The surface that this nanobody covered on tRNA(adenine(34)) deaminase was formed by a helix near the N terminus and a neighbouring strand, with a second helix alongside. Structures and outcomes were all computed, with each effect resting on a model's assessment of the interface and none on a measurement. Numbering runs sequentially along each chain, without an antibody scheme.

Target sequence: MNDEKFMRQAIELSKLAVEHGNEPFGAVLVKDNEVVYTNENQIYTMKDPTFHAEAGLIRRFCMETGIRNLSEYTLYSSCEPCFMCSGAMVWVKLGRLVYAASNLDLEEILEKKGSNCSQMVFEHSNHKPEVCAGILREESINVLKNYFTARRN

Starting nanobody: QVQLQESGGGLVQAGGSLRLSCAASGRTSDILLMGWFRQAPGKEREFVATVNSSIDITVYADFVKGRFTLSRDNAKNMVYLQMNSLKPEDTAVYYCGASSNTGLFRSSKYYDYWGQGTQVTVSS

A model of the two together, with the target as the first chain:
Amino acid sequence: MNDEKFMRQAIELSKLAVEHGNEPFGAVLVKDNEVVYTNENQIYTMKDPTFHAEAGLIRRFCMETGIRNLSEYTLYSSCEPCFMCSGAMVWVKLGRLVYAASNLDLEEILEKKGSNCSQMVFEHSNHKPEVCAGILREESINVLKNYFTARRN
Amino acid sequence: QVQLQESGGGLVQAGGSLRLSCAASGRTSDILLMGWFRQAPGKEREFVATVNSSIDITVYADFVKGRFTLSRDNAKNMVYLQMNSLKPEDTAVYYCGASSNTGLFRSSKYYDYWGQGTQVTVSS
């Protein structure tokens, strides 16, 4: 199944984001079983707190290609998209979203009360991608734990 | 600094093949992407293909449609572009580019190092 291949790439990008001085989030955009774009979190190196892996991918891909409708595309995200990134997916009419770790997983690691943030956005919007959750979930959780546990020290 | 040197260009008949090579030297540990762009006379430099040096992700422009294959040899700091089923529209100067940024594959403005280019001419 190609979903695990593409998700493994998104998770590898999440590790690279940390090596580059950012937070552990990665994204891969696919059409017709081909990777067409990738991104990683760059909030610190770009000095832009909105430069998330998912939203940054969508912004840059659309600007560079002139494509404005992503209904034929699948976006793989190492972690469930936040409210902002989920909104971006609505705006571009993303066809399919696949994610590994959930926001509930992340907020449990952060010792916070979690929510299904992407579902909340999609349920209140006039468009919803097909969602496939939990692909390689444990691999992404390990990346998140390594990063956020080290910072608690 | 990083220096890039392309080779393998030339004249070929339509339907033929060429293999371009790009060798990187100098401080190659800073390179996270290596790829190919091309520029025809009077046109802007356009993206062809790129590969991440740390993970196995290769991205191609739509117009190659499986005709071009990008591969790499990290031990030798080389990338190769195998170009098959060449068309007259593929005539251009092909440039090897390298970047210290993994998140922006397609835009030439994010590539920090460039070679001098190698001419590919495809006759009908």

At the outset, the binder's CDR2 residues S54, I55 and I57 lay along the target's first helix, between Q9 and L16, and I57 also reached strand residues V35 and T38. In CDR3, T102 met target H20 and R106 met target Y37. Each step made a substitution in the binder and was compared with the reference, the best design up to that point.

L104D replaced a CDR3 leucine that only grazed target Y37. The substitution was expected to hurt, and the starting design remained the reference. The model could not place the variant with confidence. A carboxylate is costly to take out of water, and it may have been a poor neighbour for the aromatic ring and nearby target E64.

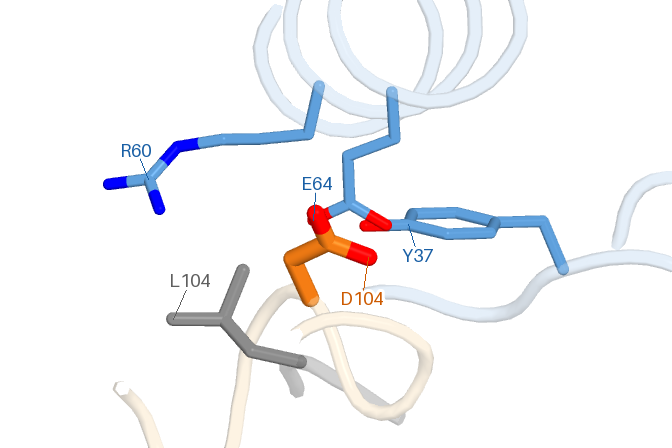
L104D near target Y37, R60 and E64, overlaid on the earlier pose, with the old side chain gray, the new one orange and target residues blue. The close-ups each come from a single predicted structure, whose polar contacts are dashed; the description keeps to bonds found in a majority of the models.

T102P changed the CDR3 threonine resting against target H20. Predicted affinity rose, and this variant became the reference. The proline lay against target E40 and Q42, while binder V59 gained contact with target V35 and the backbone of binder S107 formed a hydrogen bond to target E64. Proline restricts the backbone, so it may have held the loop in a shape that fitted more of the surface.

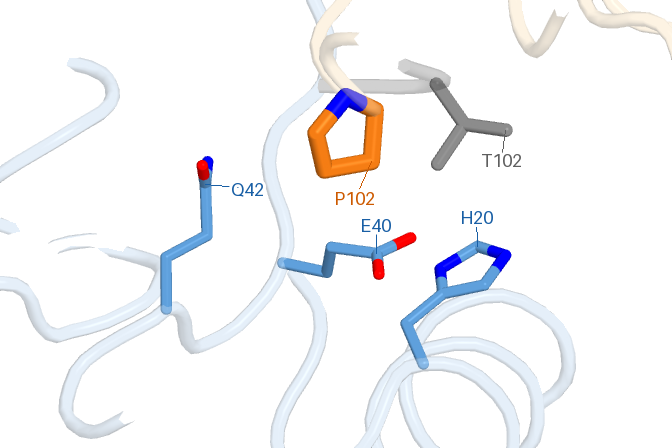
T102P with target H20, E40 and Q42.

Y110I removed a CDR3 tyrosine that leaned on E64 in the target's second helix. The modelled interface deteriorated sharply, and no reliable binding arrangement emerged. A short, branched side chain probably could not replace the broad ring, either against the glutamate or as a support for the loop.

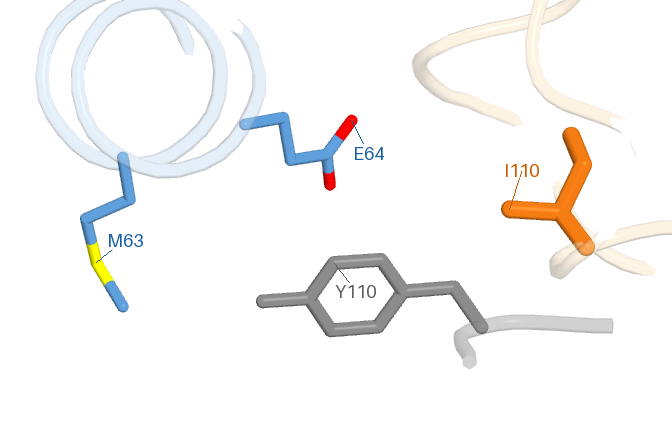
Y110I with target M63 and E64.

N101Y put an aromatic ring at a CDR3 position that had no consistent contact with the target. It was predicted to impair binding. The tyrosine did reach target M46, so the contacts alone did not explain the loss. The larger residue may have disturbed the loop next to P102.

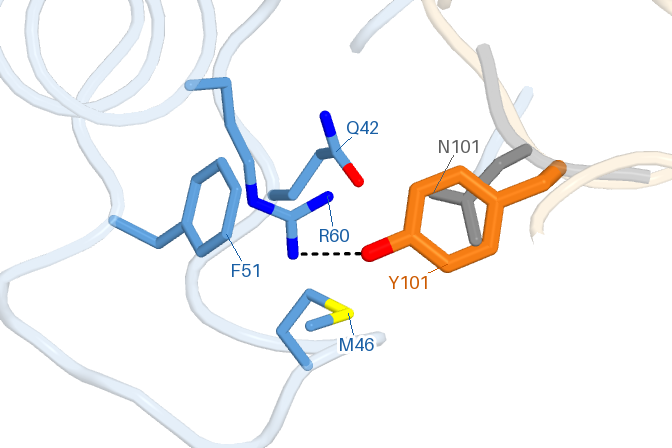
N101Y with target Q42, M46, F51 and R60.

L32V shortened a CDR1 leucine that just brushed target H20. Predicted affinity fell, although the valine made fuller contact with the histidine. The contact gave no clear reason for this, but leucine's shape may have mattered to how the binder's loops sat together.

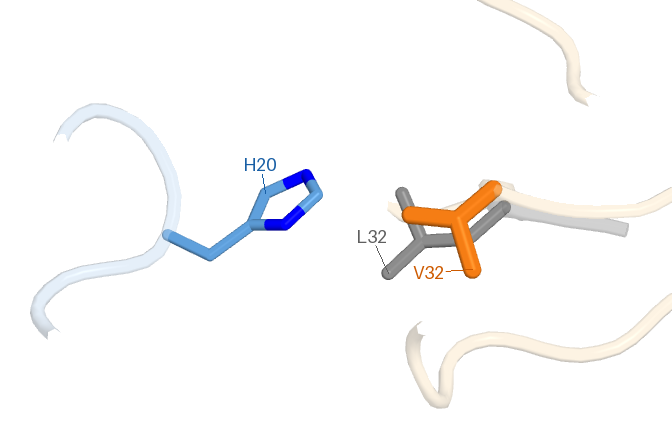
L32V with target H20.

Y110S exchanged the tyrosine lying against target E64 for a small polar residue. This was expected to hurt badly, and the variant had no dependable placement on the target. Serine kept a hydroxyl but had neither the reach nor the surface of tyrosine, which suggested that a hydroxyl alone was not enough.

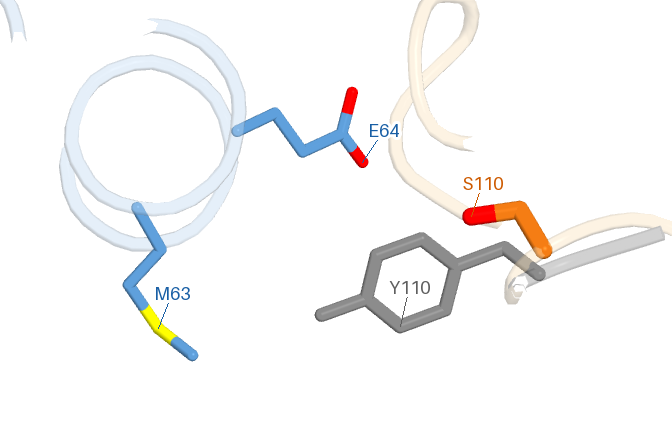
Y110S near target M63 and E64, overlaid on the earlier pose.

I57Y enlarged the CDR2 isoleucine that sat among target Q9, V35 and T38. The substitution was predicted to impair binding severely, and the model could not settle on a complex. The space between helix and strand probably suited a compact hydrophobic group and could not take a long, rigid ring.

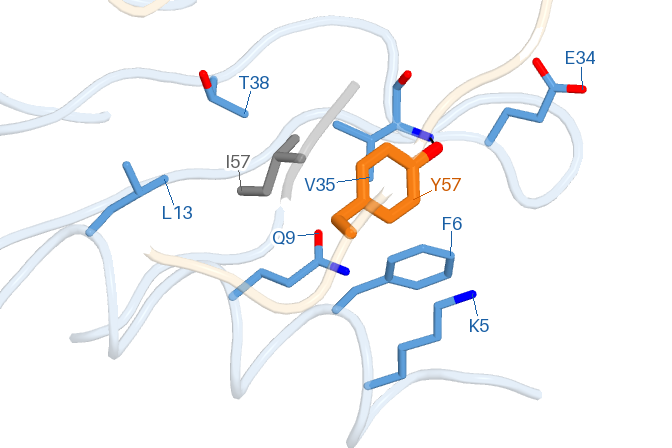
I57Y with target K5, F6, Q9, L13, E34, V35 and T38.

Y110L placed leucine where the CDR3 tyrosine met target E64. The modelled interface deteriorated, though less than with isoleucine or serine. The leucine made only glancing contact with target R60 and E64. It may have filled part of the ring's space, but none of the three replacements matched the aromatic side chain.

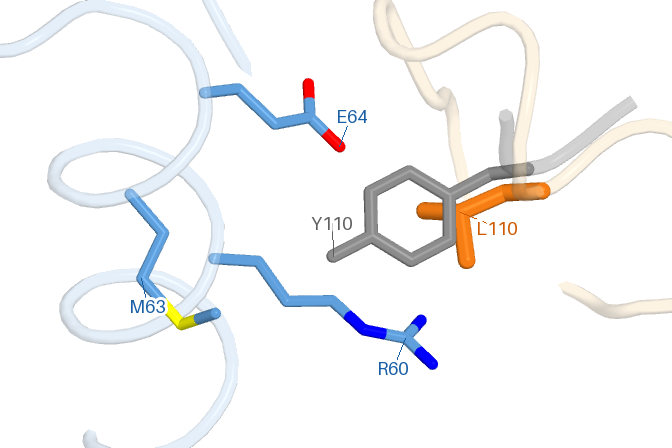
Y110L with target R60, M63 and E64.

S107Y altered the CDR3 serine that touched target E64 and hydrogen bonded to it through the backbone. Predicted affinity fell steeply, and the variant's position on the target was left uncertain. Tyrosine has the same backbone groups, so the likely problem was bulk at a point where the loop had to approach the helix closely.

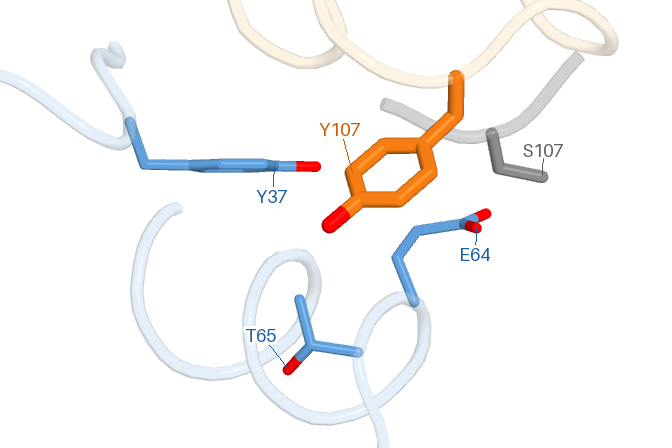
S107Y with target Y37, E64 and T65.

V59W introduced the largest side chain at a CDR2 valine that rested on target V35 and V36. A large deterioration of the modelled interface followed, with no trustworthy arrangement of the two proteins. The valines probably already sat close together, leaving little room for an indole ring.

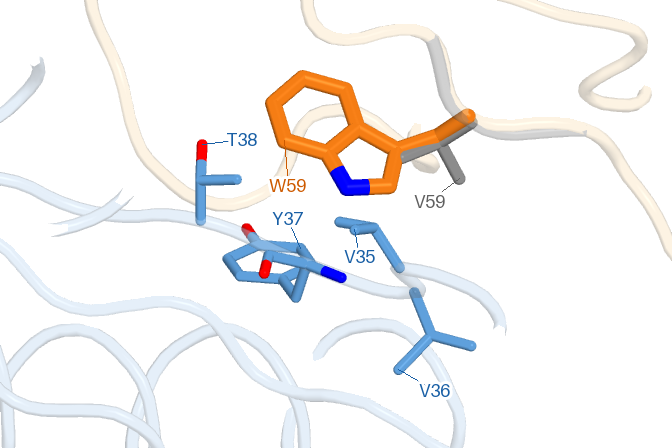
V59W near target V35, V36, Y37 and T38, overlaid on the earlier pose.

R106I replaced a CDR3 arginine that lay against target Y37, donated a hydrogen bond to the backbone of target V36 and bonded to target E64 through its own backbone. The substitution was expected to help and was carried forward, making T102P+R106I the reference. Isoleucine gave up the V36 bond, kept the other interactions and added nonpolar contact with E64. The backbone of binder L104 also gained a hydrogen bond to target T38. A compact hydrophobic group apparently served better beside the tyrosine than a flexible, charged one.

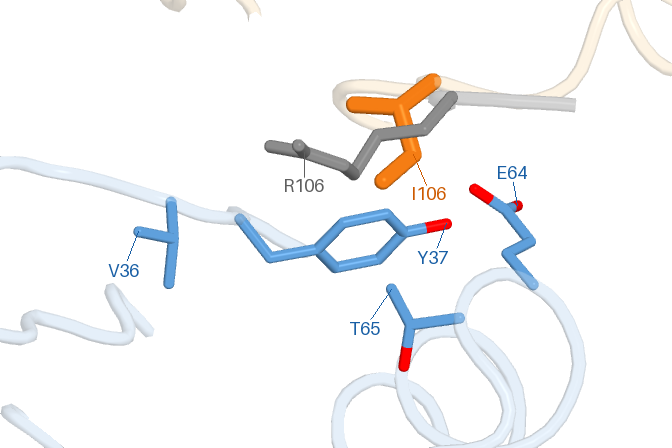
R106I with target V36, Y37, E64 and T65.

F105R put a positive charge in place of the CDR3 phenylalanine that pressed against target R60. Predicted affinity rose markedly, and the substitution joined the reference. The arginine formed a salt bridge with target E64 and a hydrogen bond with target Y37 while staying against R60. Next door, binder L104 settled onto Y37 and lost its backbone bond to T38. The new polar interactions probably outweighed the repulsion between the two arginines, which the nearby glutamate could have softened.

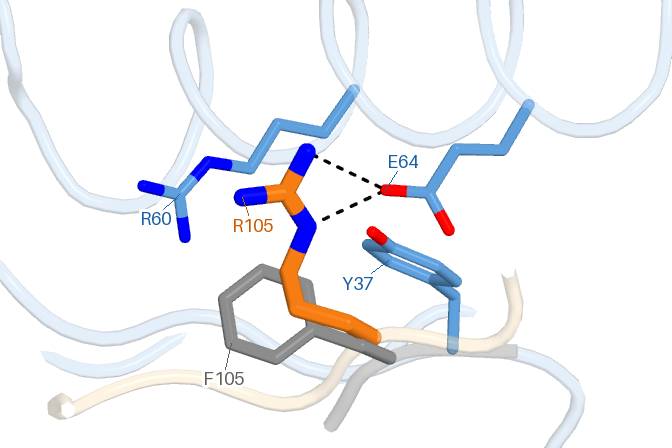
F105R with target Y37, R60 and E64.

R105Y swapped that arginine, with its links to target Y37, R60 and E64, for tyrosine. The change was predicted to impair binding greatly. Tyrosine stayed against R60 and hydrogen bonded to it and to target Q42, but the salt bridge and the bond to Y37 disappeared. Binder L104 also lost its side-chain contact and a backbone hydrogen bond with Y37. Both aromatic residues had now fared far worse than arginine, suggesting that the position needed to engage E64 and Y37 together.

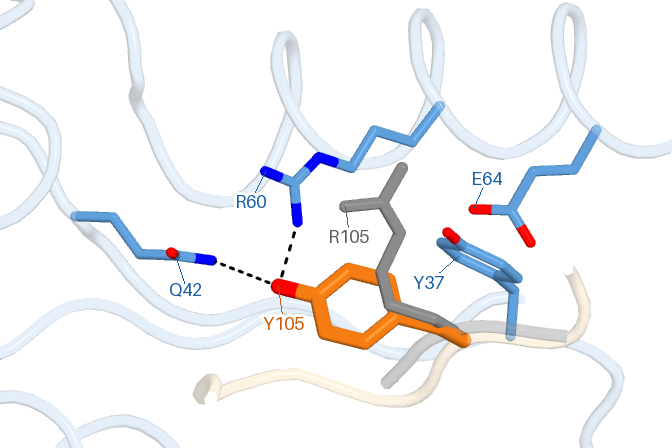
R105Y with target Y37, Q42, R60 and E64.

L104F enlarged the CDR3 leucine, which in this reference touched target Y37 and T38 and hydrogen bonded to Y37 through its backbone. The modelled interface deteriorated. Phenylalanine kept the bond and the T38 contact but no longer nestled against Y37. Taken with the aspartate result, this pointed to a preference for a medium-sized aliphatic side chain.

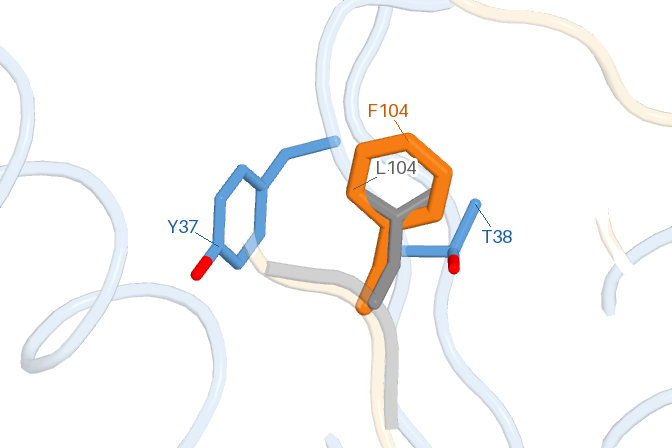
L104F with target Y37 and T38.

L32F brought an aromatic ring to the CDR1 leucine, by now in steady contact with target H20. Predicted affinity dropped a long way. Phenylalanine still touched the histidine, so the contacts did not account for the size of the effect. Crowding among the binder's loops was one possibility.

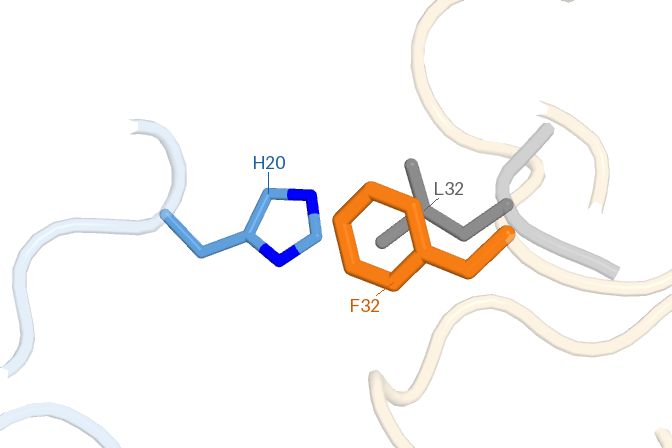
L32F with target H20.

L32R made the same leucine beside target H20 longer and positively charged. It was expected to hurt, though less than phenylalanine. The arginine maintained contact with H20, but binder P102 came away from target Q42, hinting that this CDR1 position influenced how CDR3 sat. Smaller, aromatic and charged replacements all reached H20, so leucine's advantage probably lay in its particular fit.

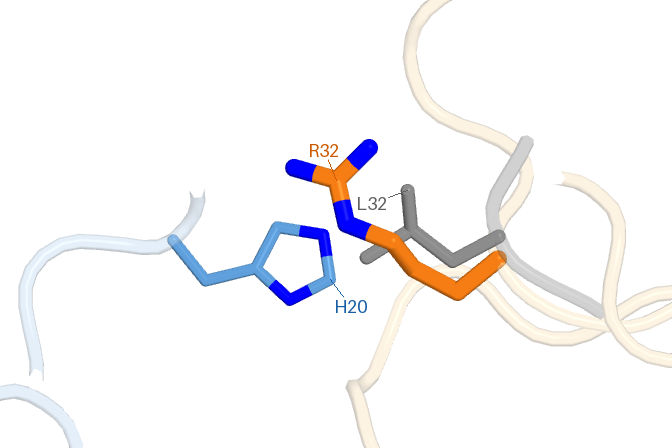
L32R with target H20.

I106K returned a positive charge to the CDR3 position where isoleucine touched target Y37 and E64 and made a backbone bond to E64. The modelled interface deteriorated substantially. Lysine behaved much like the original arginine, bonding to the backbone of target V36 and keeping the Y37 contact and the E64 bond, but losing the nonpolar contact with E64. Binder N101 gained a hydrogen bond to target R60, while binder L104 slipped off Y37. For both basic residues, the V36 bond seemed a poor trade for isoleucine's hydrophobic fit.

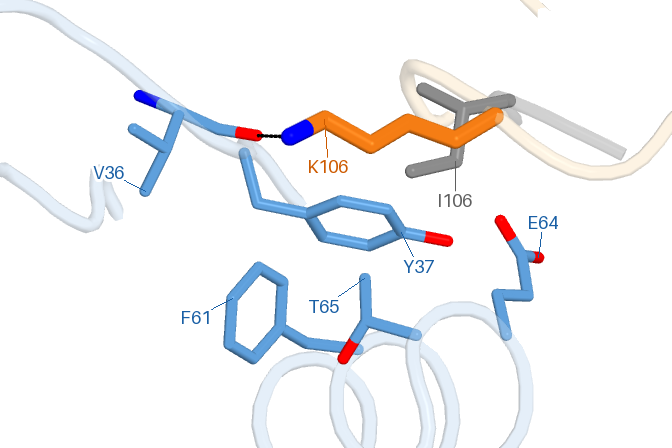
I106K with target V36, Y37, F61, E64 and T65.

I57T made the CDR2 isoleucine, then lodged against target Q9, L13 and T38, smaller and more polar. Predicted affinity fell heavily, and the model found no convincing way to seat the variant. Threonine kept the branched shape but offered less hydrophobic surface. Together with the tyrosine result, this suggested that both size and nonpolar character mattered here.

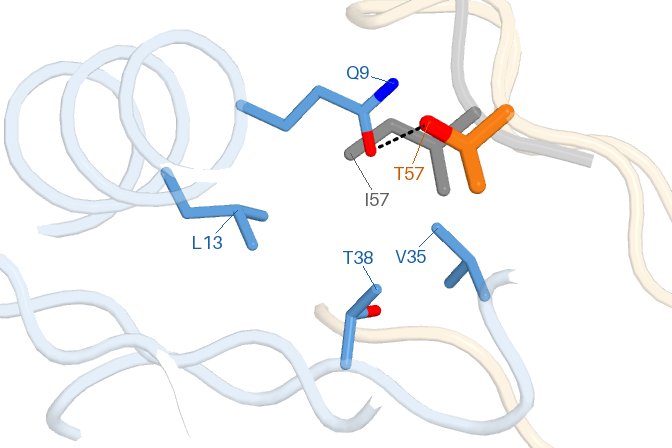
I57T with target Q9, L13, V35 and T38.

The best design overall was T102P+F105R+R106I. It had a confidently modelled interface and was predicted to bind far better than the starting nanobody.

Final nanobody: QVQLQESGGGLVQAGGSLRLSCAASGRTSDILLMGWFRQAPGKEREFVATVNSSIDITVYADFVKGRFTLSRDNAKNMVYLQMNSLKPEDTAVYYCGASSNPGLRISSKYYDYWGQGTQVTVSS

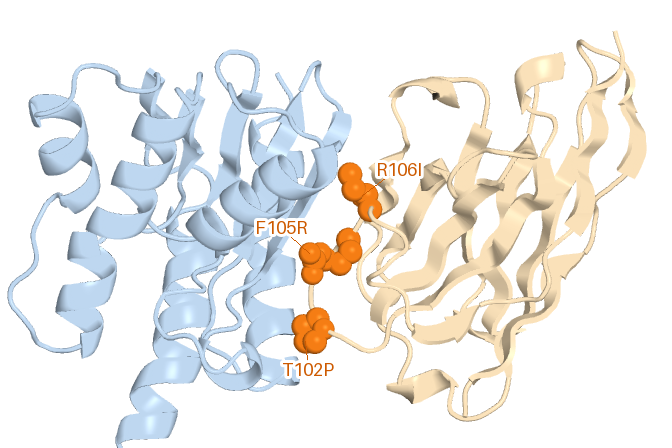
The final complex, with the target pale blue, the binder pale orange and the side chains of T102P+F105R+R106I as orange spheres.

On the target's first helix and adjoining strand, the predictions favored compact hydrophobic side chains: binder I57 against Q9, L13 and T38, and binder V59 against V35 and V36. Binder S54 and I55 also covered the helix but were never varied. Around target H20, the preferred residues were leucine at binder position 32 and proline at 102, which also reached target Q42.

Target Y37 and E64 held much of CDR3. Here the predictions favored aliphatic residues at binder positions 104 and 106, with an arginine between them at 105 to link Y37 and E64, the substitution with the largest predicted gain. They also favored a small residue at 107, where the backbone bonded to E64, and tyrosine at 110.

The models argued against aromatic bulk at binder positions 32, 57, 59, 101, 104, 105 and 107, against charge at 32, 104 and 106, and against shrinking L32, I57 or Y110. Added contacts or hydrogen bonds did not reliably raise predicted affinity, and a positive charge was favored only where it formed a salt bridge with target E64.